Engineer: The target is the TrpR protein YerC/YecD from Coriobacteriales.

Target sequence: MNIEKMFERPDVEQLVHAFSLLENEDDIKTFLTDLCTPREVCDFAQRLQVARYLDEGEPYVEVQARTGASSTTVSRVSKALNGEYGGYRRVLVRFGDDV

Starting minibinder sequence: MTDEEREQFLKYQKGEADFFLKAYREFKEAIANGEIDGDYDEMDRELFKDYEGLTDEQRIKLFYKKHDNLLSNFLKYIKQ

Analyst: All structures and outcomes here are computed predictions, and none is a laboratory measurement.

Engineer: What happens with asparagine in place of Glu16, in the binder's first helix? The glutamate rests against target Pro59 and Tyr60 and hydrogen-bonds to the Tyr60 backbone.

Analyst: Predicted binding is improved, and this becomes the working design. Asn16 keeps both Tyr60 contacts but leaves Pro59, while binder Ala23 and Phe48 lose touch with target Thr72. A short, neutral amide may make the backbone bond without the cost of burying a charge.

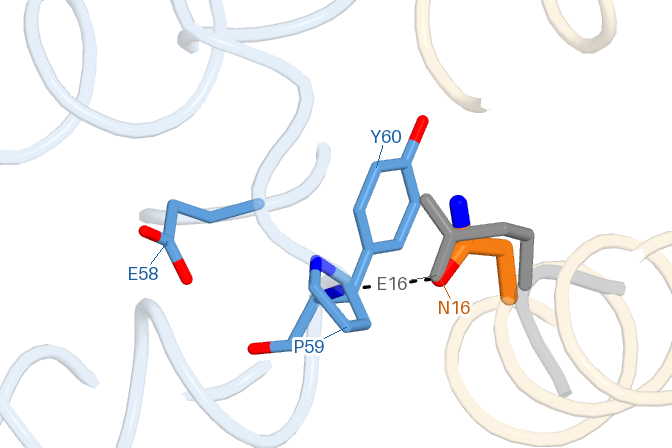
Asparagine in place of binder Glu16 near target Glu58, Pro59 and Tyr60, with the old side chain gray, the new one orange and target residues blue. Here and below, any dashes link polar atoms that lie close in one sampled model; the text follows the consensus of the predictions, so the two can differ.

Engineer: And glutamate in place of Asn69, which hydrogen-bonds to target Asn82 from the binder's fourth helix?

Analyst: That gives improved predicted binding, so Glu69 is carried forward. It keeps the hydrogen bond and also lies against Asn82, probably thanks to its longer reach.

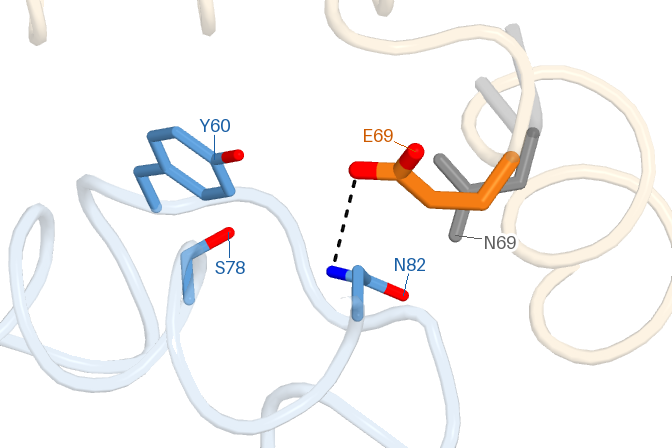
Glutamate in place of binder Asn69, with target Tyr60, Ser78 and Asn82.

Engineer: In the binder's second helix, Asp44 forms a salt bridge with target Arg76. What about asparagine in place of it?

Analyst: Predicted binding is sharply reduced, and the variant finds no reliable placement on the target. The shape is similar but the charge is gone, which suggests that Arg76 needs an acidic partner.

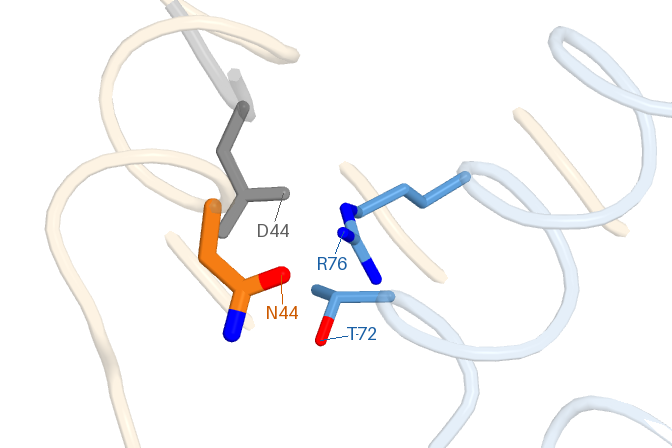
Asparagine in place of binder Asp44, with target Thr72 and Arg76.

Engineer: How about tyrosine in place of Phe19? That first-helix ring nestles among target Tyr60, Val61, Gln64, Ser71 and Val74.

Analyst: It leaves predicted binding greatly reduced, with no dependable bound structure. The pocket may have neither room nor a hydrogen-bond partner for the added hydroxyl.

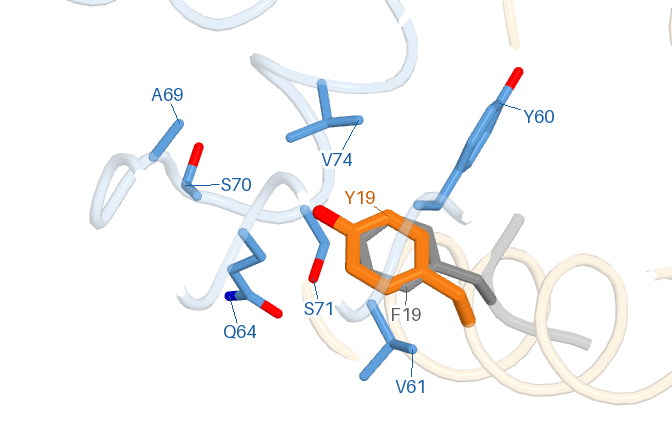
Tyrosine in place of binder Phe19, with target Tyr60, Val61, Gln64, Ala69, Ser70, Ser71 and Val74.

Engineer: Binder Glu46, in the second helix, only grazes target Lys79. Does glutamine in place of it matter?

Analyst: Predicted binding is essentially unchanged, so Glu46 stays. Gln46 makes a backbone hydrogen bond with Lys79, but so did the glutamate in the starting design. The charge here seems to count for little.

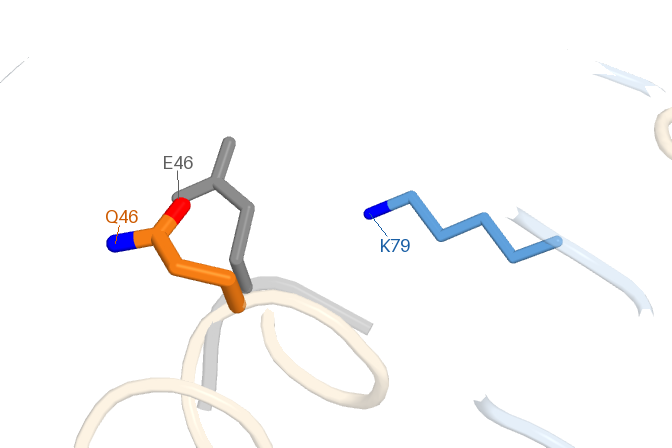
Glutamine in place of binder Glu46, with target Lys79.

Engineer: What of arginine in place of binder Asn16, which touches target Tyr60 and bonds to its backbone?

Analyst: Predicted binding is much reduced, and the binder's position becomes uncertain. Glutamate and asparagine can both accept a backbone hydrogen bond. Arginine's side chain only donates, and may also be too long for this spot.

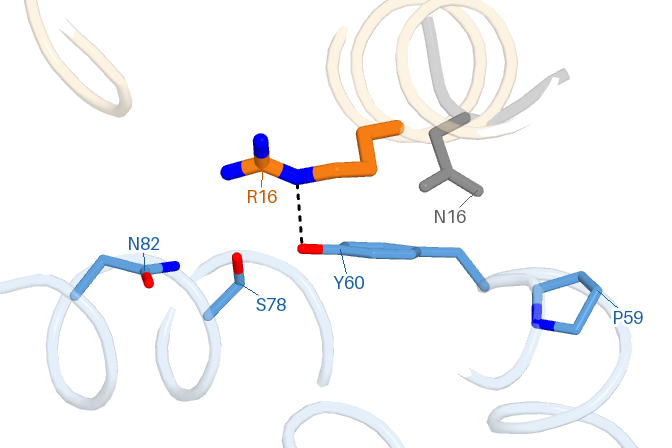
Arginine in place of binder Asn16, with target Pro59, Tyr60, Ser78 and Asn82.

Engineer: Take tryptophan in place of Tyr40, alanine in place of Lys76 and leucine in place of Gln80. Tyr40, in the second helix, hydrogen-bonds to target Arg47 and leans on it and Arg76. The binder's fourth-helix Lys76 makes a salt bridge and a backbone hydrogen bond with target Asp55, though it lies near the like-charged target Arg89. Gln80, at the binder's tip, brushes target Glu56.

Analyst: Together they leave predicted binding strongly reduced. Trp40 hardly reaches the target's Arg47 and Arg76, Ala76 skims Glu56, and Leu80 skims Glu56 and Glu58. Binder Asn73 also loses target Gly57. Giving up the polar bonds is a plausible cause, but no single change can be blamed.

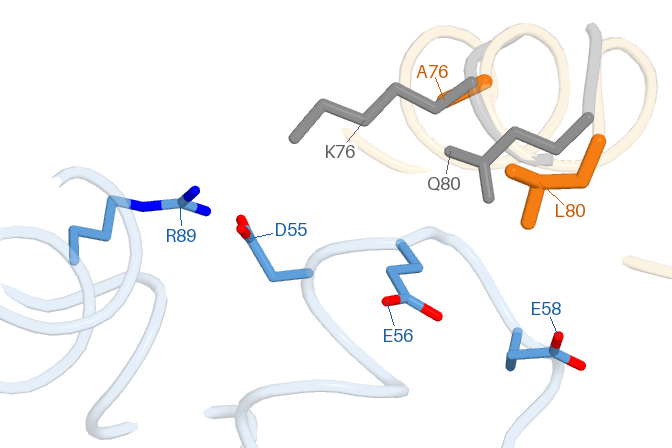
Alanine in place of binder Lys76 and leucine in place of Gln80, with target Asp55, Glu56, Glu58 and Arg89.

Engineer: Phe63, in the binder's third helix, sits against target Tyr60. What does valine in place of it do?

Analyst: Predicted binding is reduced by a wide margin. Val63 makes no lasting contact with the target, probably because it is too short to reach Tyr60.

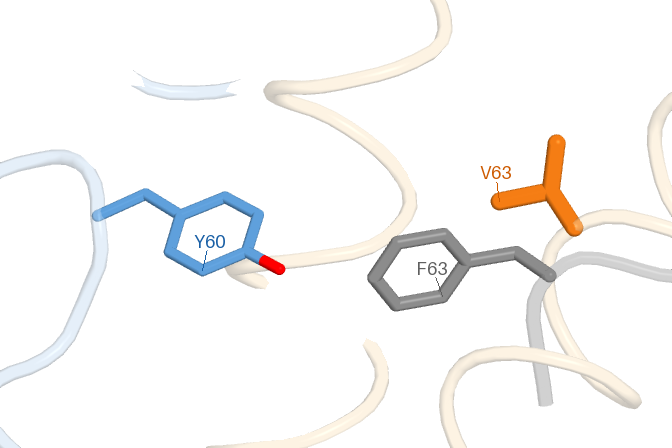
Valine in place of binder Phe63, with target Tyr60.

Engineer: Consider alanine in place of Phe19, arginine in place of Glu26 and alanine in place of Glu69. Phe19 fills the pocket by target Tyr60 and Val74, first-helix Glu26 hydrogen-bonds to target Ser71, and Glu69 holds target Asn82.

Analyst: This variant has heavily reduced predicted binding and no trustworthy bound arrangement. Emptying the pocket could be enough, but both hydrogen-bonding glutamates go too, so the effects cannot be separated.

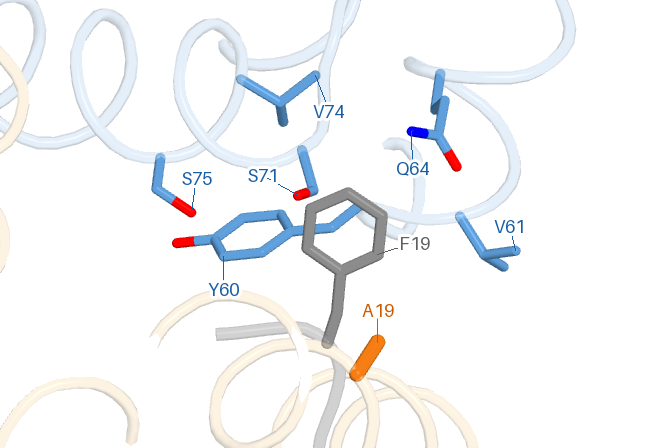
Alanine in place of binder Phe19, with the variant overlaid on the earlier design's pose, near target Tyr60, Val61, Gln64, Ser71, Val74 and Ser75.

Engineer: What about isoleucine in place of Glu26, glutamate in place of Asp44 and proline in place of Glu46? The old residues bond to target Ser71, pair with target Arg76 and graze target Lys79, respectively.

Analyst: Predicted binding is severely reduced, and no clear docking emerges. Isoleucine's side chain cannot hydrogen-bond, glutamate pushes the charge farther out, and proline tends to break helices. Any of these could contribute.

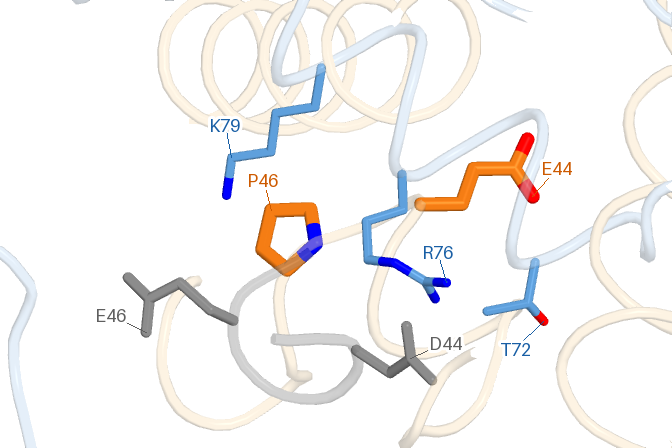
Glutamate in place of binder Asp44 and proline in place of Glu46, with the variant overlaid on the earlier design's pose, near target Thr72, Arg76 and Lys79.

Engineer: Along the binder's second helix, take glutamate in place of Tyr40, asparagine in place of Asp44 and alanine in place of Arg45. Tyr40 touches target Arg47 and Arg76, Asp44 makes the salt bridge to Arg76, and Arg45 has no stable target contact.

Analyst: Predicted binding is improved, and all three changes enter the working design. Glu40 now makes the salt bridge to target Arg76, while Asn44 hydrogen-bonds to that arginine and touches target Thr72. Binder Ala23 and Phe48 regain Thr72, and Ala45 stays off the target. Asn44 alone was very costly, so Glu40 probably compensates by supplying the charge, though the gain belongs to the set.

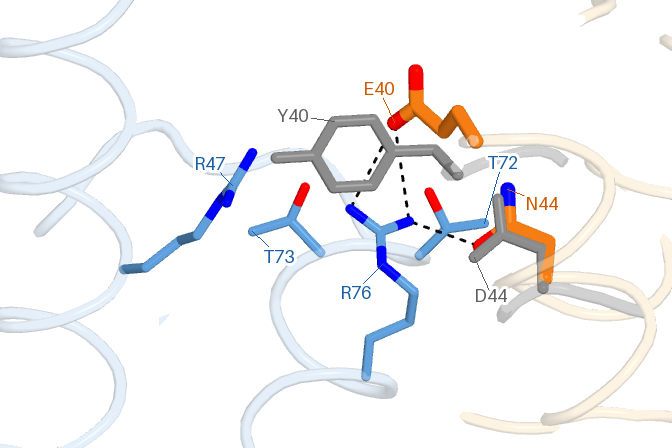
Glutamate in place of binder Tyr40 and asparagine in place of Asp44, with target Arg47, Thr72, Thr73 and Arg76.

Engineer: Gly15, in the binder's first helix, has no persistent target contact. And serine in place of it?

Analyst: Predicted binding stays about the same, and Gly15 remains. Ser15 just brushes target Val61, apparently too lightly to matter.

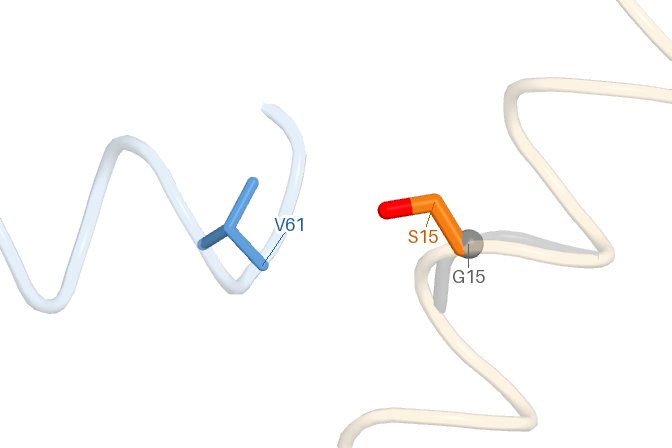
Serine in place of binder Gly15, with target Val61.

Engineer: Suppose the binder has aspartate in place of Glu26, glutamine in place of Met43 and aspartate in place of Asn44. Glu26 bonds to target Ser71, second-helix Met43 lies along target Arg76, and Asn44 contacts target Thr72 and Arg76.

Analyst: The result is reduced predicted binding. Asp26 scarcely reaches Ser71, while Gln43 still lies along Arg76. Asp44 forms a salt bridge to that arginine, but binder Glu40 loses its own. The two acids may compete for one partner, although the shorter Asp26 or more polar Gln43 could also be responsible.

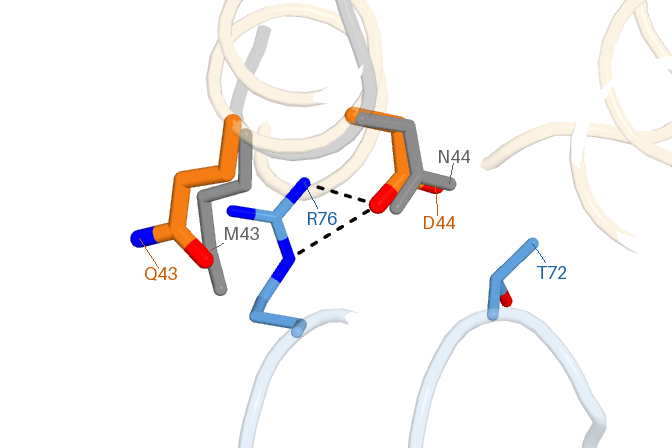
Aspartate in place of binder Asn44 and glutamine in place of Met43, with target Thr72 and Arg76.

Engineer: What happens with histidine in place of Phe20, the binder's first-helix ring that covers target Ser75?

Analyst: Predicted binding is greatly reduced, even though His20 hydrogen-bonds to Ser75. That bond presumably cannot repay the loss of a larger, nonpolar surface.

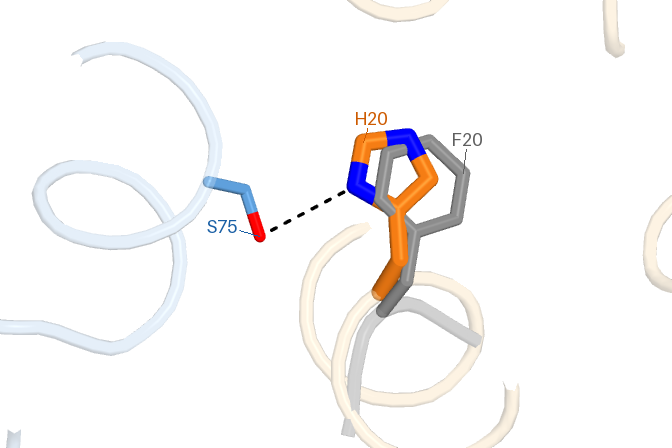
Histidine in place of binder Phe20, with target Ser75.

Engineer: And phenylalanine in place of binder Asn44, which touches target Thr72 and hydrogen-bonds to target Arg76?

Analyst: Here predicted binding is steeply reduced. Phe44 lies against target Thr72 and Ser75 but makes no bond to Arg76, and binder Ala23 and Phe48 lose Thr72. The ring likely crowds a site suited to a small polar group.

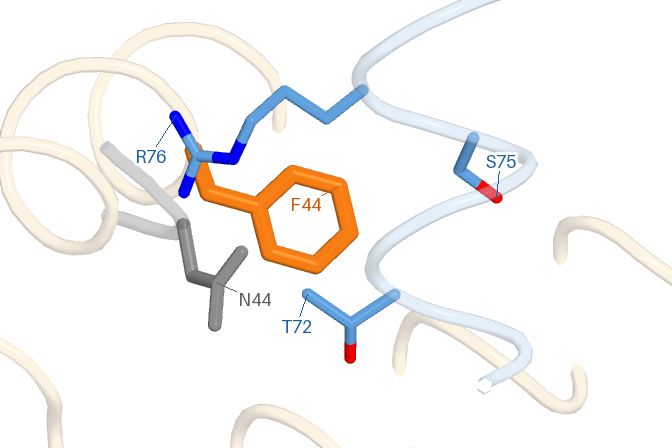
Phenylalanine in place of binder Asn44, with target Thr72, Ser75 and Arg76.

Engineer: Tyr12, in the binder's first helix, rests on target Pro59 and hydrogen-bonds to the backbone of target Gly57. What about isoleucine in place of it?

Analyst: That variant shows far reduced predicted binding, without a credible bound structure. Isoleucine offers neither a flat ring for the proline nor a hydroxyl for the backbone, and either loss may matter.

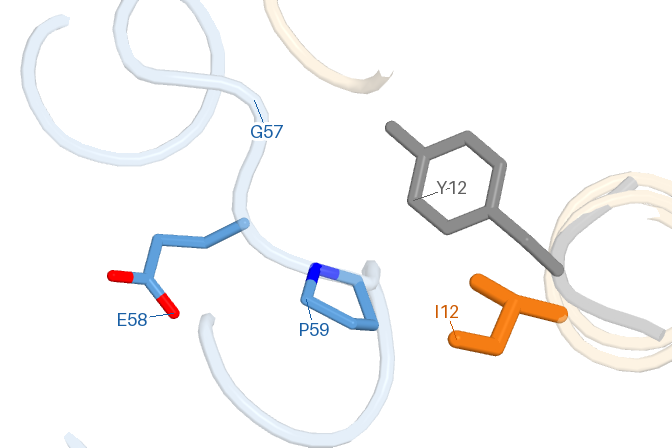
Isoleucine in place of binder Tyr12, with target Gly57, Glu58 and Pro59.

Engineer: How does serine in place of binder Phe20 fare, given the ring's contact with target Ser75?

Analyst: Predicted binding is drastically reduced, and the binder has no well-defined position. Together with the histidine result, this suggests that the site needs nonpolar bulk, perhaps also to support the binder's own fold.

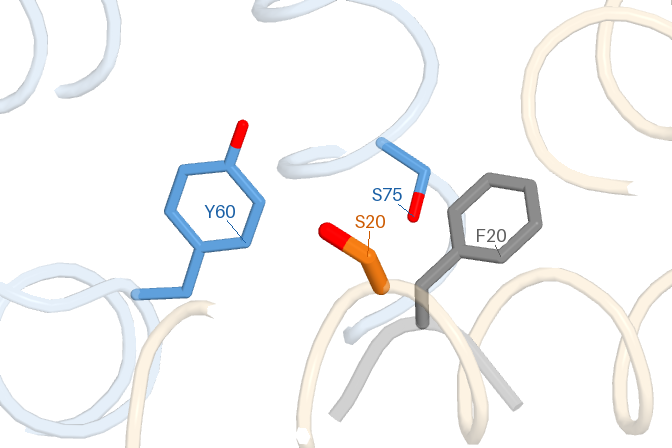
Serine in place of binder Phe20, with target Tyr60 and Ser75.

Engineer: Which design is best overall?

Analyst: The working design with Asn16, Glu40, Asn44, Ala45 and Glu69. Its predicted binding is greatly improved over the start, and its interface is modelled with confidence.

Final sequence: MTDEEREQFLKYQKGNADFFLKAYREFKEAIANGEIDGDEDEMNAELFKDYEGLTDEQRIKLFYKKHDELLSNFLKYIKQ

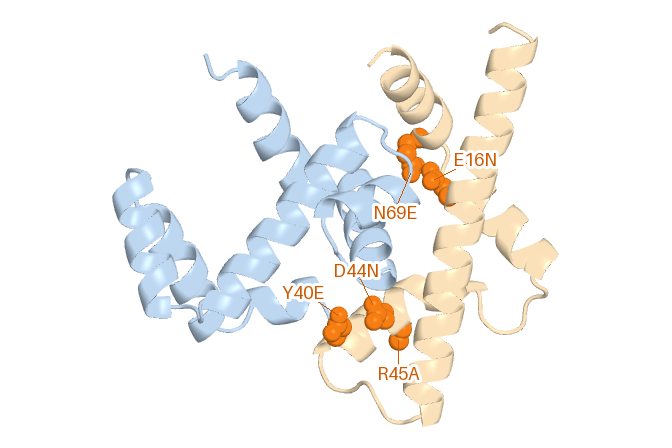
The whole final complex, with the target pale blue, the binder pale orange and side chains that differ from the start as orange spheres.

Engineer: So what does this target want from a binder?

Analyst: The predictions favor an aromatic center: binder Phe19 in the pocket by target Tyr60 and Val74, Phe20 over target Ser75, Phe63 against target Tyr60, and Tyr12 on the target's Gly57 to Pro59 loop. Around it they favor a compact amide at binder position 16 for the target's Tyr60 backbone, and glutamate at 69 for target Asn82. Target Arg76 appears to want one acidic partner, best supplied here by binder Glu40 with neutral Asn44 beside it. Binder Glu26 on target Ser71 and binder Lys76 on target Asp55 look worth keeping, though neither was changed alone.

The predictions weigh against shrinking the aromatic residues or making them more polar, against arginine at binder position 16 or a bulky ring at 44, and against leaving target Arg76 without an acid. Binder positions 15 and 46 tolerate the mild changes tried, with no predicted gain.